Engineer: The target is Large polyvalent protein associated domain-containing protein, from Lachnospiraceae.

Target sequence: MITTEELKKVEGNYFEVLQTGAFAVTLRSKNTGHYWHLIEREYPTFRHFVIYHKHNDSDEYHTQGTACNLTEAVSGIKSHDEFQMNGRKKVWKGKGRI

Starting binder: NGKLIKLSKKERKVVKKQLIKLIKNAKKYKKDPKELEKFLKKFKSPKAKKAFAQVVDNFIFMVKQNFKIDKILAHLKEILAEIEAEEKAEKN

Co-folded model of the target and the binder:
């Protein structure tokens, strides 16, 4: 089950917490505005989180990967956000802005 | 890297049986997810009940998010394949 201490580690500075449940949390990144749904699973392997991601409220979620705990999930989302922001700047032809 | 839920052979067999039933009846439960509470009552083991409740929670999320039935089934079948791989490893 996701603990109150774990939820505090994903709080307010970076994410808006949209919904919580015994095994899941829905987050919106304040950086990108993207939506993330993290679902705890323990069997058959080990405790980890399945990560679902979408850009906009109207989009469909897709599976984005897994993380071994909420701290790693948060770190991965932040890294993904940084890549998204930097990718927008780097996708242009070689070195320009997009 | 996470904490393992270790299920006995008997507990794993019950989880597998209920997962197969969920797969076979996934269209029915997509239409009426409240019926999934009845599956959870079949578990005597708290560990097995928790393990399957997480599968149910993921299923309900996918239903509420309008995932196509084929994507829901693929997810459940992946879990079943992981259970079957664990069973095979223990026999050898």
């Amino acid at each position: 089950m996701i603990t109150t201490e774990e939820l505090k580690k994903v709080e307010g500075n970076y994410f808006e917490v949209l919904q919580t449940g015994a095994f899941a949390v829905t987050l919106r990144s304040k950086n990108t505005g993207h939506y993330w749904h993290l679902i705890e699973r323990e069997y058959p392997t080990f405790r980890h989180f399945v990560i679902y991601h979408k850009h906009n409220d109207s989009d469909e979620y897709h599976t984005q990967g897994t993380a071994c705990n909420l701290t790693e999930a948060v770190s991965g989302i932040k890294s993904h956000d940084e890549f998204q922001m930097n990718g927008r700047k780097k996708v242009w032809k070689g070195k320009g802005r997009i | 890297n996470g904490k393992l839920i270790k299920l006995s052979k008997k507990e794993r067999k019950v989880v597998k049986k209920q997962l197969i039933k969920l797969i076979k009846n996934a269209k029915k439960y997509k239409k009426d997810p409240k019926e999934l509470e009845k599956f959870l009552k079949k578990f005597k083991s708290p560990k097995a009940k928790k393990a399957f409740a997480q599968v149910v929670d993921n299923f309900i999320f996918m239903v509420k998010q309008n995932f196509k039935i084929d994507k829901i089934l693929a997810h459940l079948k992946e879990i079943l394949a992981e259970i079957e791989a664990e069973e095979k490893a223990e026999k050898n």

Analyst: All structures and effects on binding here are computed predictions, presumably reasonable but not measured.

Engineer: If R12W and Q54V go into the binder, is the complex more or less stable?

Analyst: Far less stable, by prediction, so the starting design remains the parent. Binder Arg12 in helix 1 rests on target Tyr43. Binder Gln54 in helix 3 touches target Phe23, Glu40 and Arg41 and hydrogen-bonds to the Glu42 backbone and side chain. Valine's side chain cannot make those bonds, which may contribute, but the variant has no reliable pose to inspect.

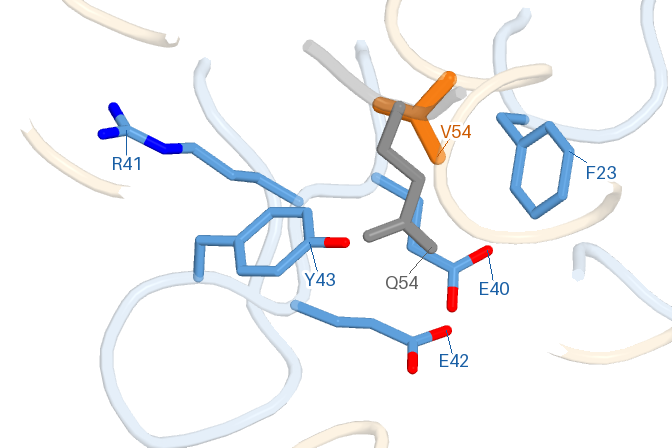
Q54V, with the old side chain gray, the new one orange, and target Phe23, Glu40, Arg41, Glu42 and Tyr43 blue. The close-ups each come from a single predicted structure, whose polar contacts are dashed; some don't hold up in repeat predictions, and the text doesn't count them.

Engineer: What's the binding verdict on K3F with F61L?

Analyst: Unfavorable: much weaker predicted binding, with no dependable placement. In the parent, loop residue Lys3 pairs backbones with target Arg47, and Phe61 in helix 3 lies against target His37, Ile39, Tyr52 and Tyr61. Leucine may cover that largely aromatic patch poorly.

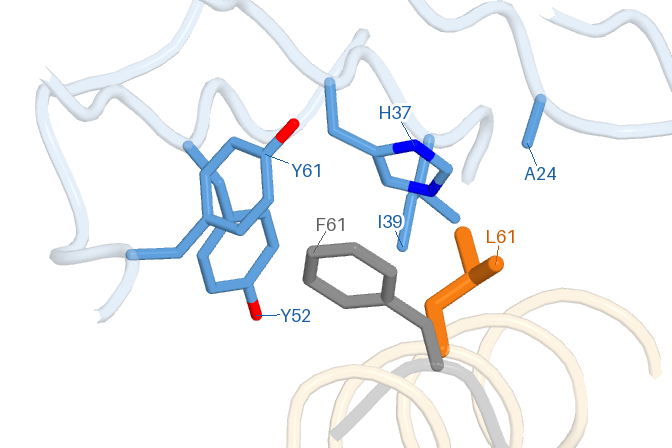
F61L, overlaid on the parent's pose, near target His37, Ile39, Tyr52 and Tyr61.

Engineer: Can F59A with E78Q be regarded as beneficial for engaging the target?

Analyst: Yes, the pair is predicted to help, and this variant becomes the parent. Neither binder position, 59 in helix 3 or 78 in helix 4, consistently touches the target before or after. Elsewhere, target Tyr43 gains binder Ile5 and loses binder Arg12 and Val15. The contacts don't explain the improvement.

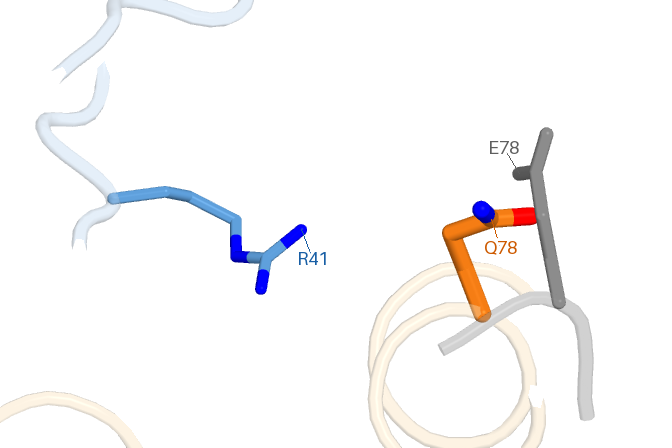
E78Q, shown with target Arg41.

Engineer: What are Q65E and E82Q likely to do to binding?

Analyst: Likely diminish it greatly, with no convincing pose predicted. This parent's Gln65 in helix 3 hydrogen-bonds to target Gln19 and touches Thr26. Binder Glu82 in helix 4 forms a salt bridge with target Arg41 and leans on Pro44 and Thr45. Losing the charge at 82 or adding one at 65 could be responsible.

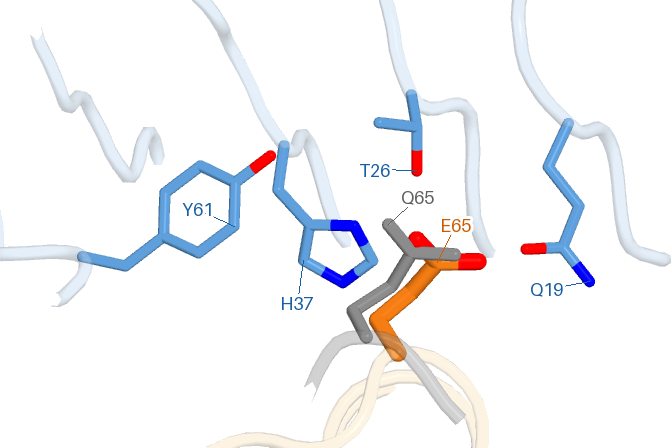
Q65E, overlaid on the parent's pose, near target Gln19, Thr26, His37 and Tyr61.

Engineer: Would Q54P and D57Y make the complex more or less stable?

Analyst: More stable in the prediction, and both are carried forward. Binder Pro54 gives up glutamine's hydrogen bonds to the target backbone at Glu40 and Glu42, touching only Phe23. Binder position 57, also in helix 3, meets target Phe23 before and after. Tyrosine plausibly suits that ring better than charged aspartate, perhaps outweighing the lost bonds.

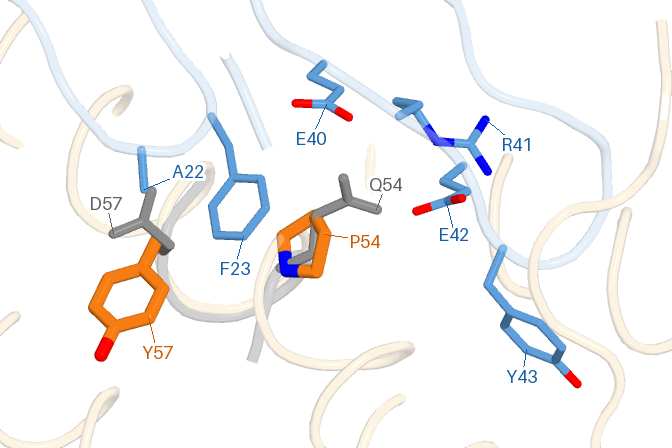
Q54P and D57Y near target Phe23, Glu40, Arg41 and Glu42.

Engineer: What's the verdict on P54Q with Q65L?

Analyst: Unfavorable: much weaker computed binding, and the pose becomes uncertain. The parent's Pro54 touches target Phe23, while its Gln65 bonds to target Gln19 and contacts Thr26. Earlier parents accommodate Gln54, so suspicion falls on leucine's inability to replace the amide at 65.

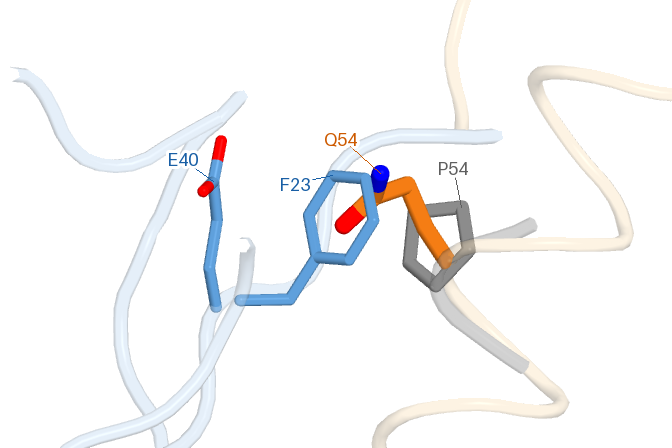
P54Q, overlaid on the parent's pose, near target Phe23 and Glu40.

Engineer: Can A51V with E82W be considered beneficial?

Analyst: No, it is predicted to be strongly detrimental. Binder position 51 in helix 3 touches target Tyr43 either way. Binder Trp82 lies against target Tyr43 and Pro44 but forfeits the Arg41 salt bridge and Thr45 contact. Binder Ile5, Phe61 and His75 also lose contacts. Aromatic bulk may be a poor substitute for the charge pair.

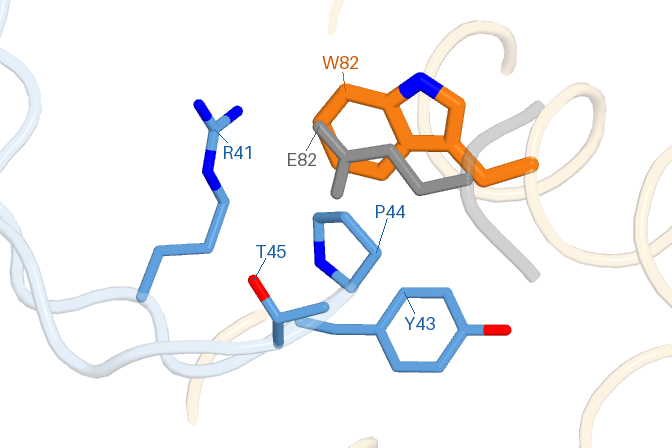
E82W near target Arg41, Tyr43, Pro44 and Thr45.

Engineer: What are N58K and F61I likely to do?

Analyst: Sharply diminish predicted binding, leaving no trustworthy pose. The parent's Asn58 in helix 3 touches target Ile39 and bonds to the Glu40 backbone. Its Phe61 spans target Gln19, Thr20, Gly21, Ala24 and His37. Lysine may be too long for the first site, and branched isoleucine may fit the second less well than a flat ring.

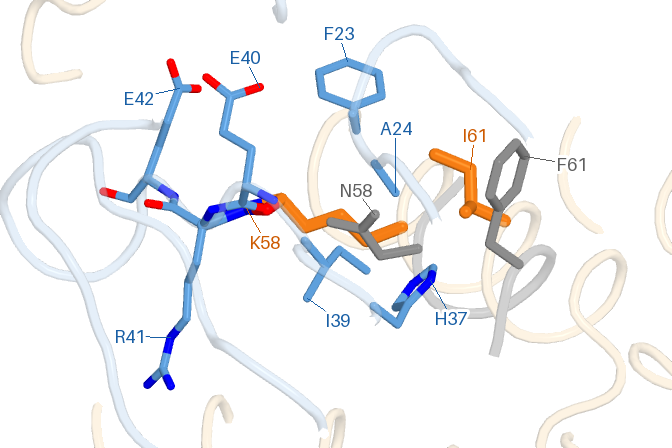
F61I and N58K near target Ala24, His37, Ile39 and Glu40.

Engineer: With L4G and P54Q, is the complex more or less stable?

Analyst: More stable, as modelled, making this the parent. In the binder's opening loop, Leu4 rests on target Glu42, whereas Gly4 only grazes that area. Binder Gln54 keeps proline's contact with target Phe23, adds Arg41, and bonds to the Glu42 backbone and side chain.

The pose moves. Binder Ile5 pairs backbones with target Glu42, binder Lys50 forms a salt bridge to that same glutamate, and binder Tyr57 reaches target Ala24. Some contacts go, including binder Asn58's bond to target Glu40. Glycine may free the loop to settle while glutamine anchors the helix, though their shares can't be separated.

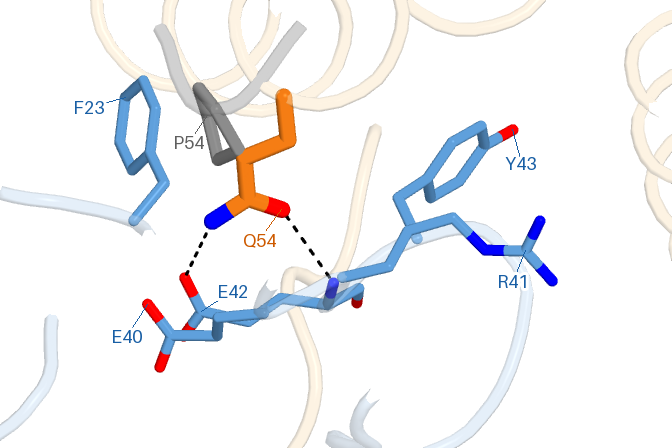
P54Q near target Phe23, Arg41 and Glu42.

Engineer: What's the binding verdict on N58D with Q65L?

Analyst: Unfavorable: far weaker predicted binding, without a settled pose. Binder Asn58 now hydrogen-bonds to target Tyr52, and binder Gln65 to the backbone of target Tyr61. Neither replacement side chain can donate a hydrogen bond, which may account for the loss.

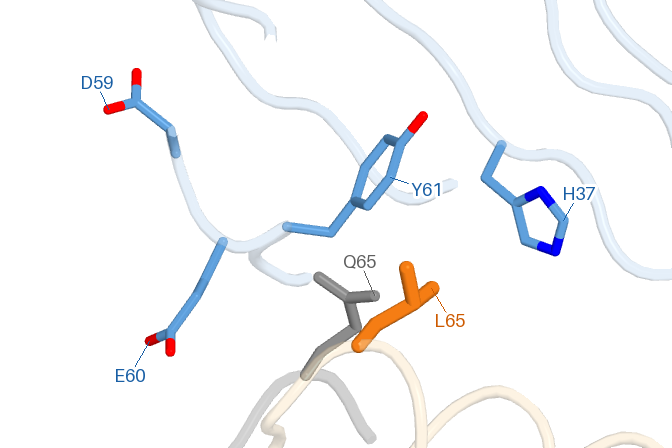
Q65L, overlaid on the parent's pose, near target His37, Asp59, Glu60 and Tyr61.

Engineer: Are H75Y and E86W beneficial for engagement?

Analyst: No, this helix 4 pair is predicted to be detrimental. Binder position 75 only brushes the target either way. Binder Glu86 hydrogen-bonds to target Tyr43, whereas tryptophan merely skims Pro44 and Thr45. Binder Tyr57 also loses target Ala24, Ile39 and its bond to His37, so the cost may be partly indirect.

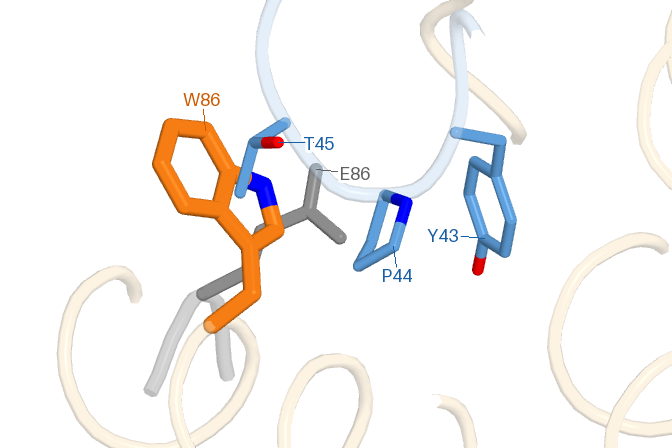
E86W near target Tyr43, Pro44 and Thr45.

Engineer: What are Q54M and F61M likely to do to binding?

Analyst: They are expected to diminish it greatly. Binder Met54 keeps glutamine's neighbors but lacks its bonds to target Glu42. Binder Met61 retains target His37 but trades Ile39, Tyr52 and Tyr61 for Gln19 and Ala24. Filling these sites with flexible, nonpolar chains apparently isn't enough.

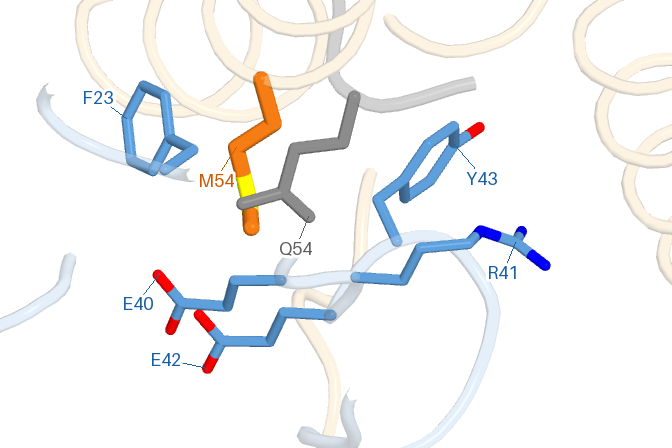
Q54M near target Phe23, Glu40, Arg41 and Glu42.

Engineer: Would I5E and Q65L leave the complex more or less stable?

Analyst: Much less stable, by prediction. Binder Ile5 nestles against target Glu42 and pairs with its backbone; glutamate instead puts a like charge nearby, probably repelling it. Binder Gln54 loses its bond to that side chain too. Binder Leu65 touches target His37 and Tyr61 but lacks glutamine's bond to the backbone.

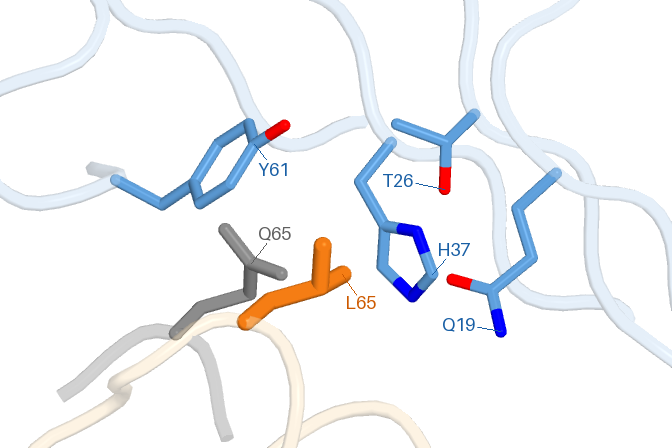
Q65L, with the parent overlaid on the new pose, near target His37 and Tyr61.

Engineer: What's the verdict on G2F with K3R?

Analyst: Unfavorable: much weaker modelled binding. Binder Gly2 pairs backbones with target Arg47, while phenylalanine only grazes Phe46 and Arg47. Binder position 3 makes glancing contact either way, and binder Tyr57 loses target Ala24, His37 and Ile39. The loop may need glycine's flexibility to make its pairing.

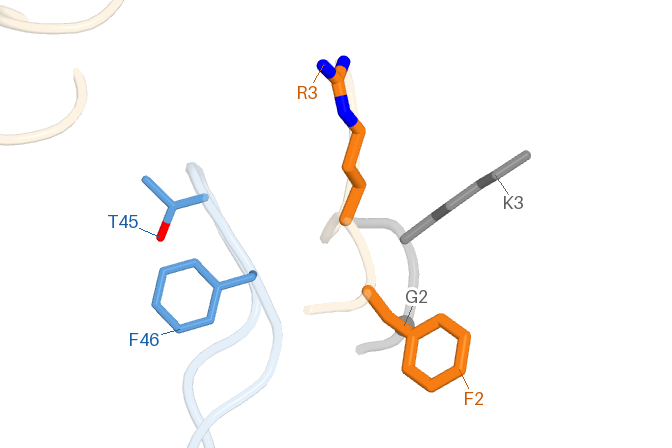
K3R and G2F, with the parent overlaid on the new pose, near target Thr45 and Phe46.

Engineer: Can Q65N with I83T be regarded as beneficial?

Analyst: No, the prediction is detrimental. The shorter binder Asn65 leaves target Tyr61, bonding to Gln19 and touching His37. In helix 4, binder Ile83 covers target Tyr43 and Pro44; threonine loses Pro44 and bonds to Tyr43, while binder Glu86 loses its own bond there. The new bonds seem not to repay the old contacts.

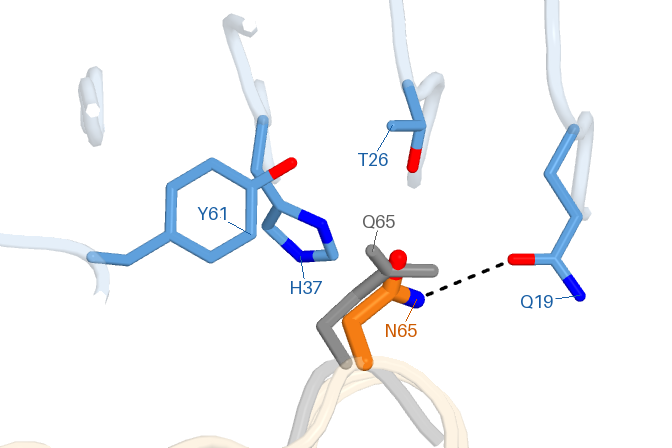
Q65N, with the parent overlaid on the new pose, near target Gln19, His37 and Tyr61.

Engineer: What are Y57E and E82K likely to do?

Analyst: Greatly diminish predicted binding. Binder Glu57 keeps target Phe23 but loses tyrosine's reach to Ala24, His37 and Ile39. Binder Lys82 retains only target Pro44, and its positive charge cannot pair with Arg41. Either loss could matter.

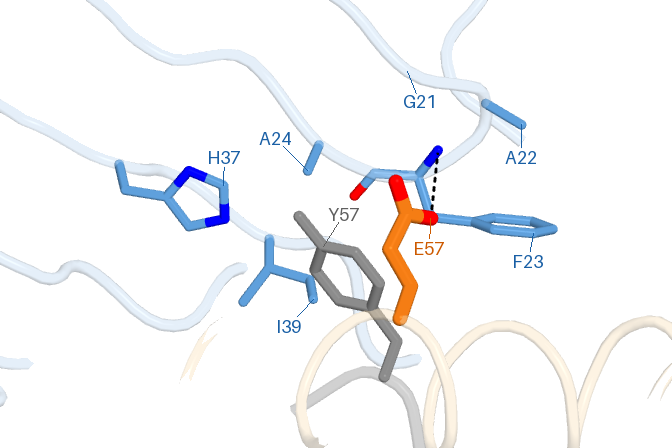
Y57E near target Phe23, Ala24, His37 and Ile39.

Engineer: If Q65I and I79E go in, is the complex more or less stable?

Analyst: Far less stable, as computed. Binder Ile79 in helix 4 rests on target Arg41, and glutamate adds a salt bridge there. However, binder Ile65 touches target His37 and Tyr61 without glutamine's hydrogen bond. The binder also repositions, shedding contacts from its Val15, Ala53 and Tyr57. The added bridge apparently cannot compensate.

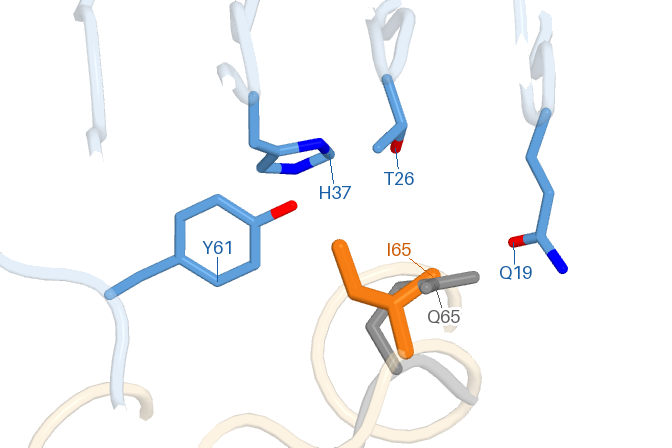
Q65I, with the parent overlaid on the new pose, near target His37 and Tyr61.

Engineer: What's the binding verdict on L7Y with F67M?

Analyst: Unfavorable: much weaker predicted binding. Both sit in binder loops. Position 7 still touches target Tyr43, while binder Met67 keeps target Tyr52 and His62 but loses Tyr61. Binder Ile5 and Gln54 also lose hydrogen bonding to target Glu42. The missing ring or a disturbed opening loop could explain it.

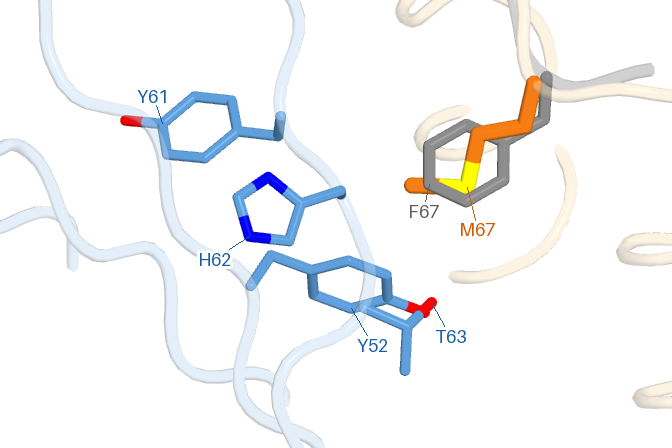
F67M near target Tyr52, Tyr61, His62 and Thr63.

Engineer: Which design is best overall?

Analyst: The current parent, predicted to be far better than the start. It carries L4G, D57Y, F59A and E78Q, with Gln54 restored.

Final binder: NGKGIKLSKKERKVVKKQLIKLIKNAKKYKKDPKELEKFLKKFKSPKAKKAFAQVVYNAIFMVKQNFKIDKILAHLKQILAEIEAEEKAEKN

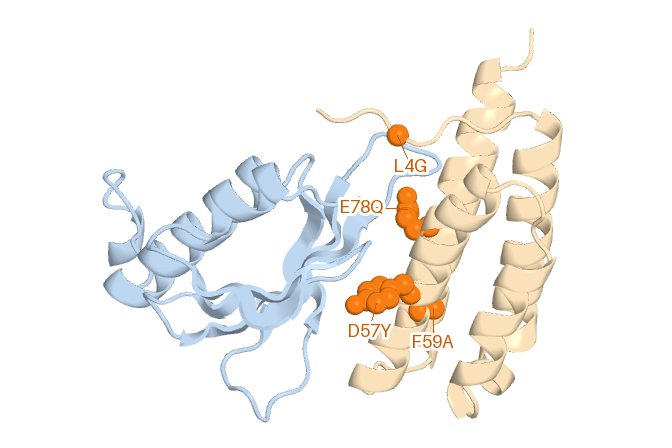
The final complex, with the target pale blue, the binder pale orange, and side chains that differ from the start as orange spheres.

Engineer: What does this target want from a binder?

Analyst: The mutations come in pairs, so individual preferences are inferences. The predictions favor aromatic binder residues: Tyr57 against target Phe23, His37 and Ile39, and binder Phe61 and Phe67 around target Tyr52 and Tyr61. They also favor amides at binder 54, 58 and 65, bonding respectively to target Glu42, Tyr52 and the Tyr61 backbone, although proline at 54 is tolerated alongside binder Tyr57.

In helix 4, they favor acidic Glu82 facing target Arg41, with nonpolar binder Ile83 and hydrogen-bonding Glu86 at target Tyr43. In the opening loop, they favor flexible Gly2 and Gly4 and nonpolar Ile5, with backbone pairing to target Arg47 and Glu42. They disfavor variants that put negative charge beside target Glu42, remove the acid at 82, strip the interface rings, or swap those amides for greasy or charged side chains.